# Mutating a minibinder against YgaV

A single tyrosine, with its broad ring and polar tip, stands out among the leucines and alanines of a helical site on YgaV, a putative bacterial helix-turn-helix transcriptional regulator. Our binder is a 72-residue miniprotein. Every structure and every effect on binding described here comes from a computer prediction, with nothing measured at the bench.

The target sequence: MLHPEFFKALSDPNRILLLAKLSAGGEPSTVSEAADCCTVDLSVVSRHLATMRDAGVLTAEKRGREVFYSVPYAELAANLRSIADALEACCGPESTHDNERKTDV

The starting binder: GKKFTKEEIEKIFEELKKMLESGELSEEFFTIAVTIMIILLAAMKKEDDELTEELFEVLKKLMKIIEKKYNK

Structure prediction before any mutation:
């Protein structure tokens, strides 16, 4: 139904700040660069970014021995639209005005 | 029409935050809305018109769902 991993990945103030930081920068960021937005330790930031990557909120790419995180804008927008559509189906009952029936004889 | 200004997005955020704090809005809906708004603002800043328009439509849909579910 819903992707609880996706919701869980974004249900933390630091992870929201990291998303905002990465979105504003427009460039892939290392853990150290992303951590600049936050008052938490680098190891905590690294864990947040990995959680967000595993949930599909971020992508990661190795460049040499470092990992760079970025926001997959088009994929994320498509996922957000899919979630909004699912919520509409669940929480917004639709009336059926289809007078055409599939054959029933 | 269907455009959000930066000021409108900020007003929506503050309203949703108040609804969350009062218990009238679930954390799930708030988190989704905030995520859309962050990416929308980034798309607007990058002047990516296609992405911006797509995210405007997504945000409008979510706001209608929230209104029906929580406000009437």
């Amino acid at each position: 139904m819903l992707h609880p991993e996706f919701f869980k990945a974004l249900s933390d103030p630091n992870r929201i700040l990291l998303l905002a930081k990465l979105s504003a920068g427009g460039e892939p960021s290392t853990v150290s660069e992303a951590a600049d937005c936050c008052t938490v330790d680098l190891s905590v930031v690294s864990r947040h970014l990995a959680t967000m990557r595993d949930a599909g909120v971020l992508t990661a790419e190795k460049r040499g021995r470092e990992v760079f995180y970025s926001v997959p804008y088009a994929e994320l927008a498509a996922n957000l639209r899919s979630i909004a559509d699912a919520l509409e189906a669940c929480c917004g009952p639709e009336s059926t005005h289809d007078n055409e029936r599939k054959t029933d004889v | 029409g269907k455009k959000f200004t930066k000021e409108e997005i900020e007003k929506i955020f503050e309203e949703l935050k108040k609804m969350l704090e009062s218990g009238e809005l679930s954390e799930e809906f708030f988190t989704i809305a905030v995520t859309i708004m962050i990416i929308l603002l980034a798309a607007m800043k990058k002047e990516d018109d296609e992405l911006t328009e797509e995210l405007f439509e997504v945000l409008k849909k979510l706001m209608k769902i929230i209104e029906k579910k929580y406000n009437k």

That tyrosine is the target's Tyr73. The binder's second helix runs from target Phe7 past Leu10 and Leu80 to Tyr73, while its third follows the target helix bearing Arg81, Ala84 and Glu88. All mutations are in the binder, and each mutant is compared with the parent sequence, the best design up to that point.

## Threonine 35 to glutamine

What does a longer polar side chain do midway along helix 2? It is expected to hurt badly. Thr35 sits against target Leu10 and Leu80, whereas the mutant has no reliable placement on the target. Glutamine's amide probably finds neither room nor hydrogen-bond partners between those leucines.

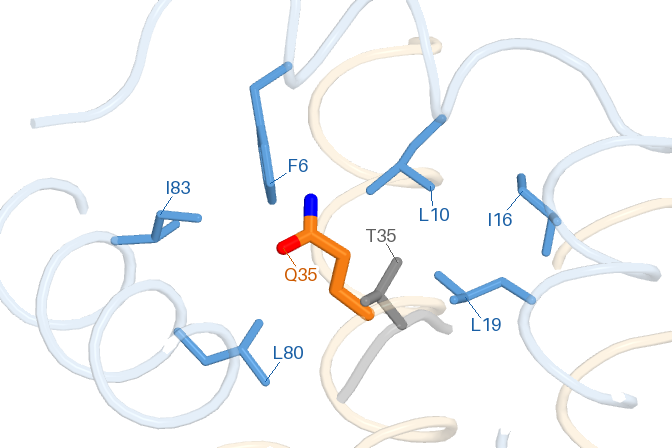
Threonine 35 to glutamine near target Leu10 and Leu80, with the old side chain gray, the new one orange and target residues blue. Dashes in these pictures mark polar contacts in a single prediction; only those that persist from model to model count as bonds in the text.

## Valine 58 to tyrosine

How does an aromatic ring fare here in helix 3? The mutation is expected to hurt a great deal. Val58 rests on target Leu80 and Arg81, and with tyrosine the complex becomes uncertain. The ring may be too large for the gap between the helices.

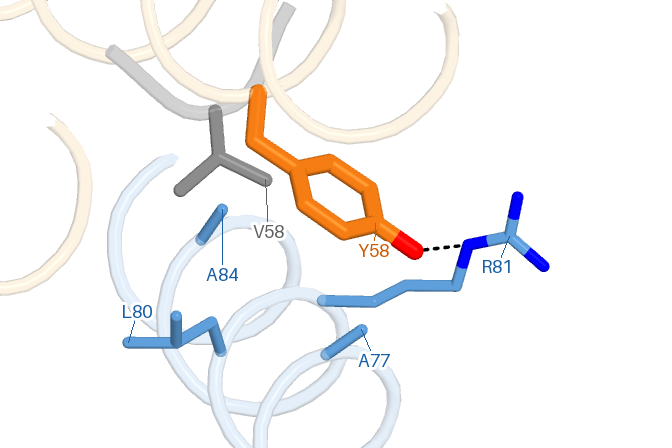
Valine 58 to tyrosine, with target Ala77, Leu80, Arg81 and Ala84.

## Glutamate 28 to aspartate, valine 58 to alanine, leucine 62 to asparagine

What follows from trimming two side chains and making another polar? Together they are expected to hurt severely. In the parent, Glu28 lies on target Phe7, Val58 meets Leu80 and Arg81, and Leu62 grazes Leu87. The mutant settles into no convincing arrangement, perhaps through lost nonpolar surface, though no single mutation can be blamed.

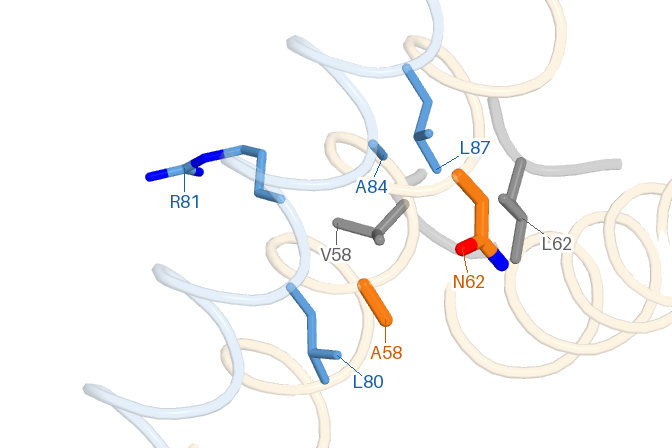
Valine 58 to alanine and leucine 62 to asparagine, laid onto the parent's pose near target Leu80, Arg81, Ala84 and Leu87.

## Glutamate 28 to glutamine, isoleucine 36 to leucine

Do two conservative swaps in helix 2 matter? They are expected to help greatly, and this mutant becomes the parent sequence. Position 28 stays on target Phe7 and position 36 on Leu80, while binder Leu62 now reaches target Ala84. Removing a charge beside a phenyl ring, or moving a side-chain branch, could improve the fit, but their effects cannot be separated.

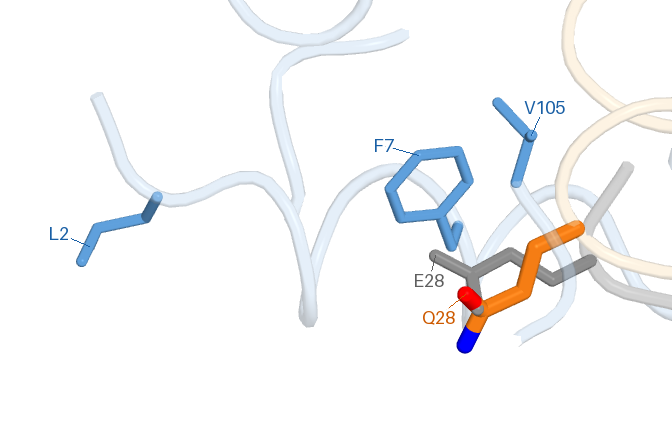
Glutamate 28 to glutamine, with target Leu2, Phe7 and Val105.

## Serine 26 to histidine, phenylalanine 29 to tyrosine, valine 58 to aspartate

What about changing a loop and both contacting helices at once? This is expected to hurt heavily, and no dependable complex emerges. Ser26, in the loop, has no lasting target contact, and Phe29 leans on target Leu87. Aspartate might seem a partner for target Arg81, but it would also put a charge against Leu80. That is one plausible cause among the three.

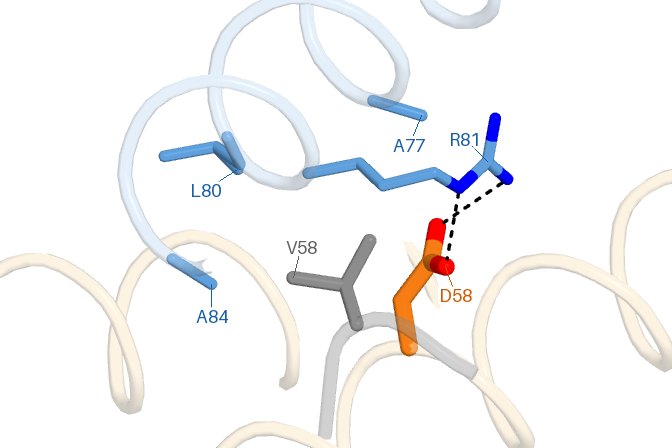
Valine 58 to aspartate, with target Ala77, Leu80, Arg81 and Ala84.

## Isoleucine 32 to valine, leucine 36 to isoleucine, tyrosine 70 to aspartate

How do two β-branched replacements fare alongside a new acid near the C-terminus? The combination is expected to hurt substantially. Position 32 still meets target Phe7 and Ile83, position 36 still meets Leu80, and position 70 makes no stable contact either way. Yet the binder shifts, pulling its Val34 off target Ile16 and its Leu62 off target Ala84. Losing the latter contact as Ile36 returns hints that leucine helps seat the binder.

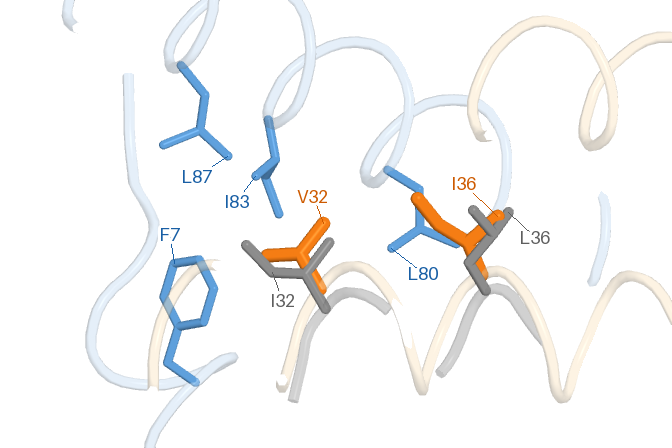
Isoleucine 32 to valine and leucine 36 to isoleucine, with target Phe7, Leu80, Ile83 and Leu87.

## Leucine 20 to tyrosine, glutamine 28 to asparagine, lysine 68 to arginine

What comes of one mutation in each helix? The trio is expected to help, and all three pass into the parent sequence. Position 20, in helix 1, has no persistent target contact before or after, and Asn28 keeps its place on target Phe7. Lys68 skims target Pro93, whereas Arg68 brushes Glu88 and Cys91. These faint differences do not clearly explain the gain.

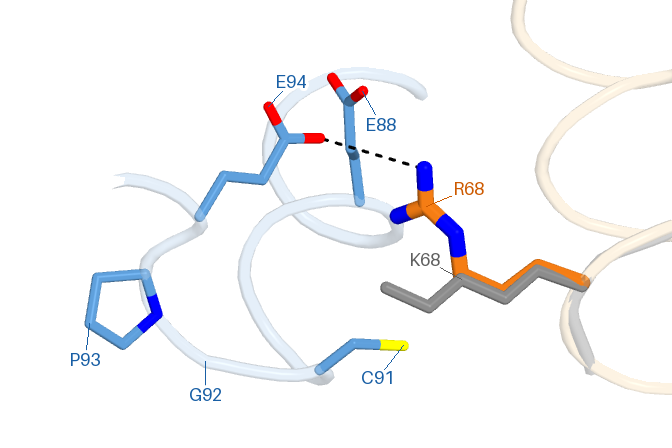
Lysine 68 to arginine, with target Glu88, Cys91, Gly92, Pro93 and Glu94.

## Lysine 46 to phenylalanine

What does a ring do toward the end of helix 2? It is expected to hurt considerably. Lys46 only grazes target Tyr73 in this parent. Phe46 lies against target Gly26 instead, and binder Lys45 gains a hydrogen bond to the backbone of target Ala24. The contacts leave the loss unexplained, although this edge may prefer a flexible, water-friendly side chain.

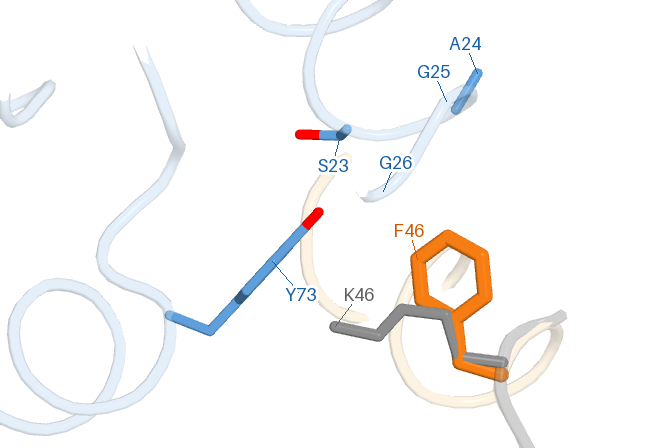
Lysine 46 to phenylalanine, with target Ser23, Ala24, Gly25, Gly26 and Tyr73.

## Lysine 61 to leucine

How does helix 3 respond to a nonpolar residue here? The mutation is expected to hurt sharply. Lys61 lies across target Ala84 and forms salt bridges with Asp85 and Glu88, despite the like charge of Arg81 nearby. Leucine touches Ala84 and Asp85 but cannot pair with acids. Those bridges seem to be worth more than relief from the repulsion.

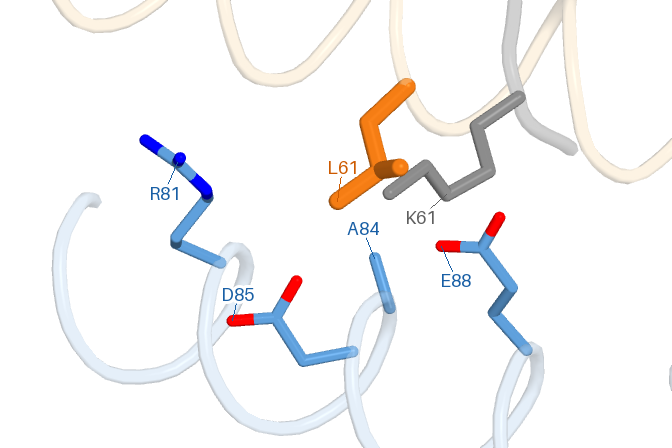
Lysine 61 to leucine, with target Arg81, Ala84, Asp85 and Glu88.

## Isoleucine 38 to lysine

What happens when this helix 2 position gains a positive charge? It is expected to hurt a lot. Ile38 covers target Leu19 and Ala20, and the lysine mutant cannot be placed with confidence. That nonpolar patch presumably offers nothing to repay a charge for giving up its water.

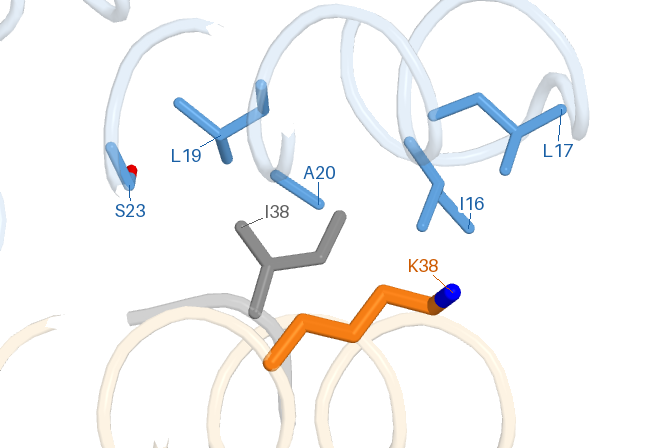
Isoleucine 38 to lysine, with target Ile16, Leu19, Ala20 and Ser23.

## Lysine 61 to phenylalanine

And an aromatic residue at position 61? This is expected to hurt badly, leaving no trustworthy pose. Like leucine, phenylalanine cannot replace the salt bridges to target Asp85 and Glu88, which again suggests that the charge matters.

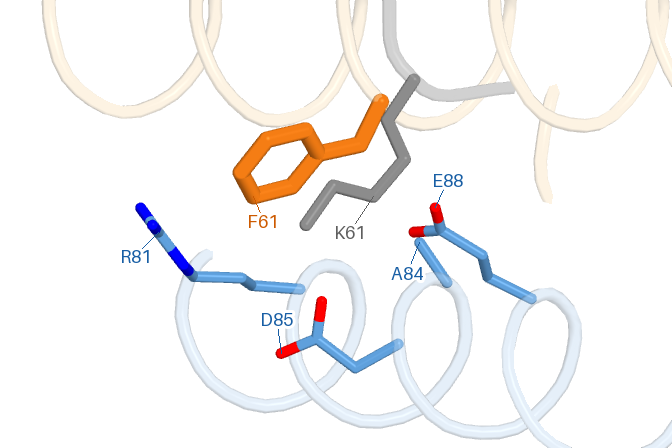
Lysine 61 to phenylalanine, with target Arg81, Ala84, Asp85 and Glu88.

## Isoleucine 38 to glutamate, lysine 61 to phenylalanine

What if that phenylalanine comes with an acid in helix 2? The pair is expected to hurt severely, and the binder docks differently. Glu38 abandons target Leu19 and Ala20 for a salt bridge with Arg81. Phe61 leaves the acids and lands on target Ser11, Asp12, Pro13 and Ile16. These new contacts evidently fail to make up for the original fit.

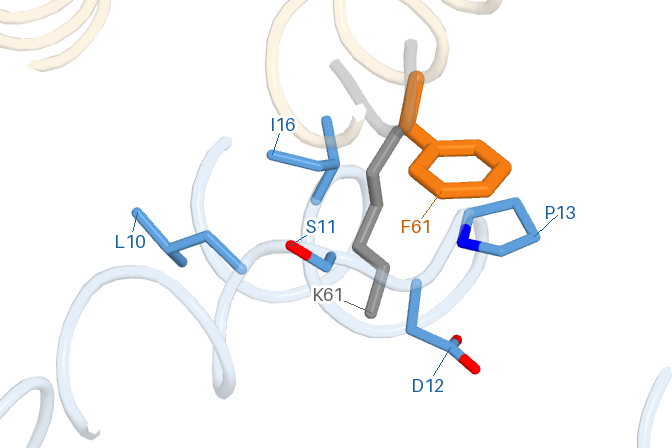
Lysine 61 to phenylalanine, with the old binder laid onto the new pose near target Ser11, Asp12, Pro13 and Ile16.

## Isoleucine 39 to leucine

Does moving a methyl group at position 39 matter? It is expected to make little difference, so the parent stays. Leucine keeps target Tyr73 and Leu76 but lets go of Leu80. Meanwhile, binder Lys45 hydrogen-bonds to the backbone of target Ala24, and binder Lys46 settles on Tyr73. The gains and loss may roughly cancel.

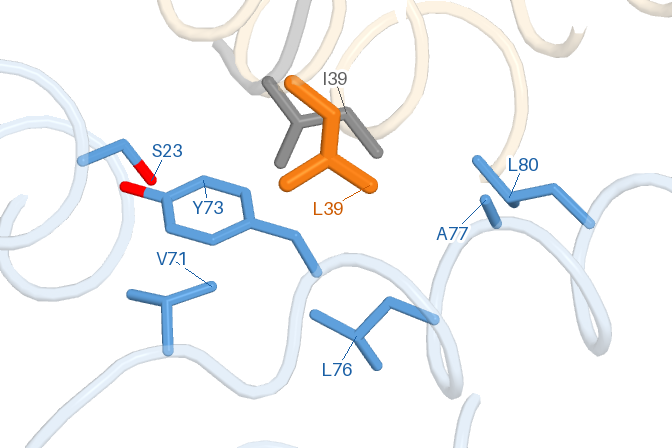
Isoleucine 39 to leucine, with target Tyr73, Leu76, Ala77 and Leu80.

## Isoleucine 32 to leucine

What about the same swap earlier in helix 2? This one is expected to help, and Leu32 joins the parent sequence. Isoleucine touches target Phe7 and Ile83, whereas leucine touches Leu80 and Ile83. Binder Thr35 also picks up target Phe6, and binder Lys46 rests on Tyr73. Branching farther from the backbone seems to let leucine reach into the center of the nonpolar surface.

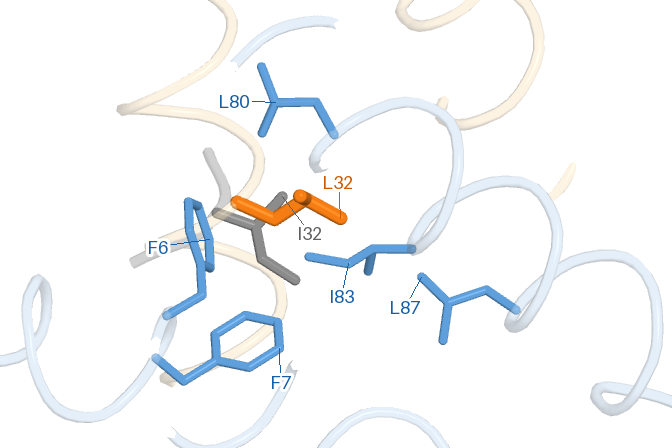
Isoleucine 32 to leucine, with target Phe6, Phe7, Leu80, Ile83 and Leu87.

## Glutamate 27 to glutamine, phenylalanine 30 to threonine, isoleucine 39 to leucine

How does Leu39 fare with two changes near the start of helix 2? The set is expected to hurt. Position 27 loses a glancing contact with target Ser11, position 30 has no regular target partner either way, and position 39 stays on Tyr73 and Leu76. Since Leu39 alone is neutral in the previous parent, suspicion falls on the other two. Threonine, a poor helix former, might unsettle the binder itself.

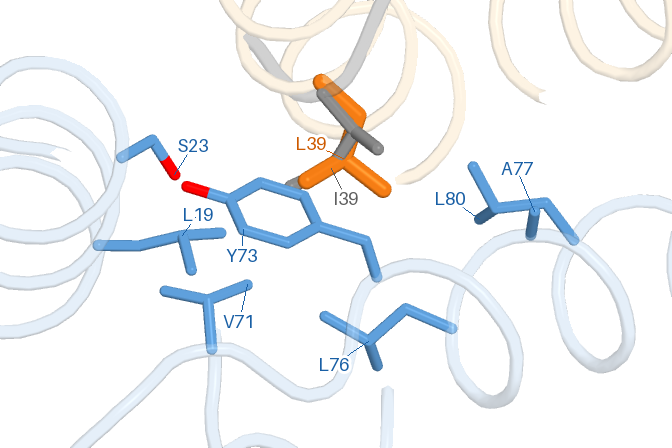
Isoleucine 39 to leucine, with target Leu19, Tyr73, Leu76 and Leu80.

## Valine 58 to isoleucine

What does one extra carbon do at position 58? It is expected to leave binding about the same, and valine stays. Isoleucine meets target Leu80 and Arg81 just as valine does. The spot apparently accepts a modest aliphatic side chain, though not tyrosine's bulk.

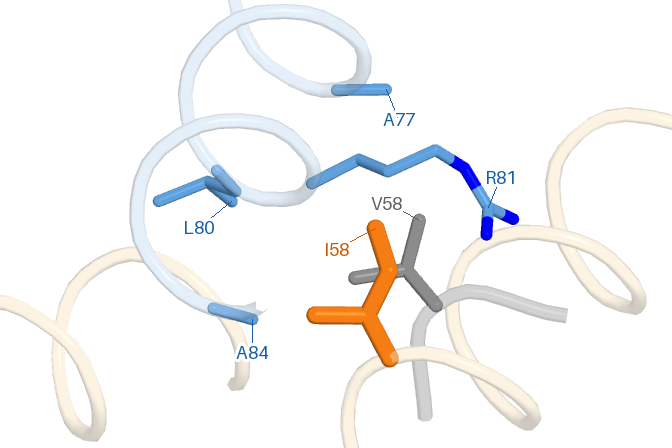
Valine 58 to isoleucine, with target Ala77, Leu80, Arg81 and Ala84.

## Threonine 31 to isoleucine, valine 34 to threonine, isoleucine 39 to leucine

What if polarity is reshuffled along helix 2? The result is expected neither to help nor to hurt, and the parent is kept. Ile31 adds target Ser11 to threonine's contacts with Phe7 and Leu10, while the more polar Thr34 loosens its hold on Ile16. Leu39 retains Tyr73 and Leu76, and binder Arg68 reaches target Gly92. Small effects could be offsetting one another.

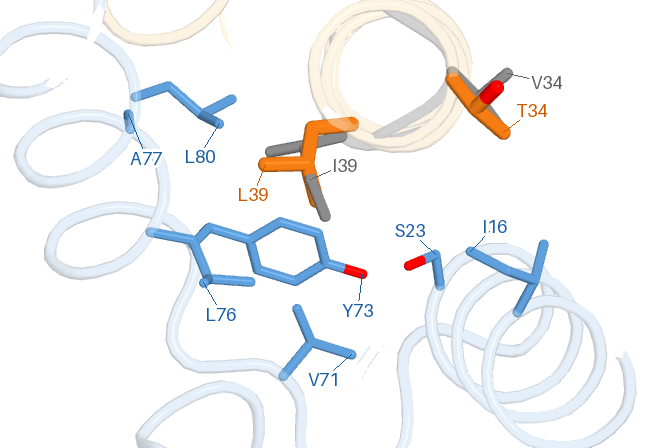
Isoleucine 39 to leucine and valine 34 to threonine, with target Ile16, Tyr73, Leu76 and Leu80.

## Valine 58 to isoleucine, leucine 62 to valine

Can helix 3 trade bulk between neighboring turns? The exchange is expected to hurt and is dropped. Ile58 keeps target Arg81 but loses Leu80, Val62 hardly reaches Ala84 where leucine sits firmly, and binder Leu32 also slips off Leu80. Because Ile58 alone is neutral, the shorter residue at 62 is the likely cause, by itself or in combination.

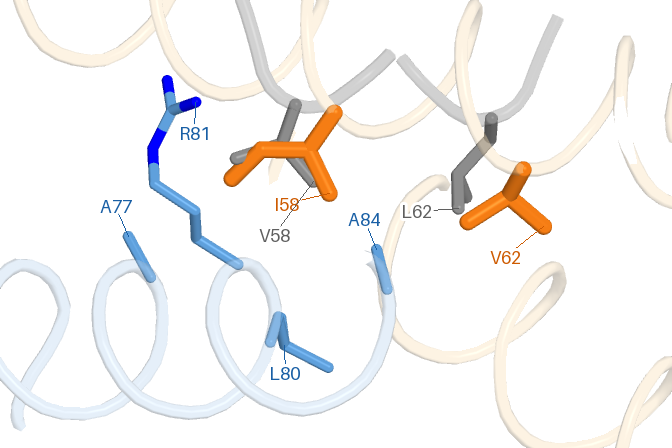
Valine 58 to isoleucine and leucine 62 to valine, with target Ala77, Leu80, Arg81 and Ala84.

## What YgaV wants from a binder

The best design overall comes from isoleucine 32 to leucine, and also carries Tyr20, Asn28, Leu36 and Arg68. It has a confidently modelled interface and is predicted to bind far better than the starting binder.

Its sequence: GKKFTKEEIEKIFEELKKMYESGELSENFFTLAVTLMIILLAAMKKEDDELTEELFEVLKKLMKIIERKYNK

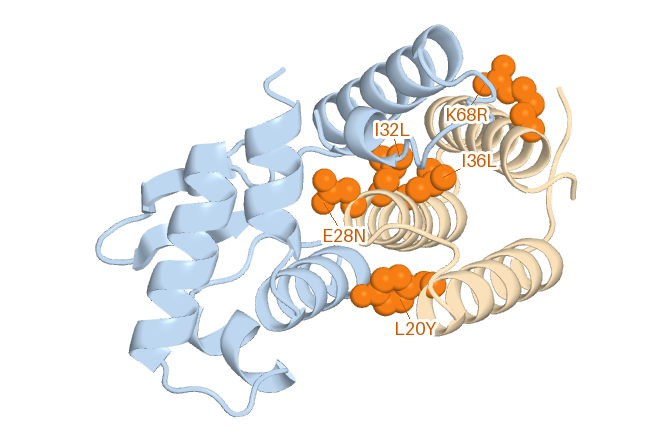
The final complex, with the target pale blue, the binder pale orange and side chains that differ from the start as orange spheres.

The predictions favor a snug, largely nonpolar interface centered on target Leu80, surrounded by leucines at binder positions 32 and 36, a compact threonine at 35 and valine or isoleucine at 58. They also favor isoleucine at 38 over target Leu19 and Ala20, either isoleucine or leucine at 39 against Tyr73, and leucine at 62 to reach Ala84.

Around the rim, they favor lysine at 61 facing target Asp85 and Glu88, and lysine at 46 beside Tyr73. A neutral amide at 28, next to target Phe7, appears in improved designs, though never as a lone mutation.

They argue against glutamine at 35, charge at 38, aromatic rings at 46 or 58, nonpolar replacements at 61 and probably a shorter side chain at 62.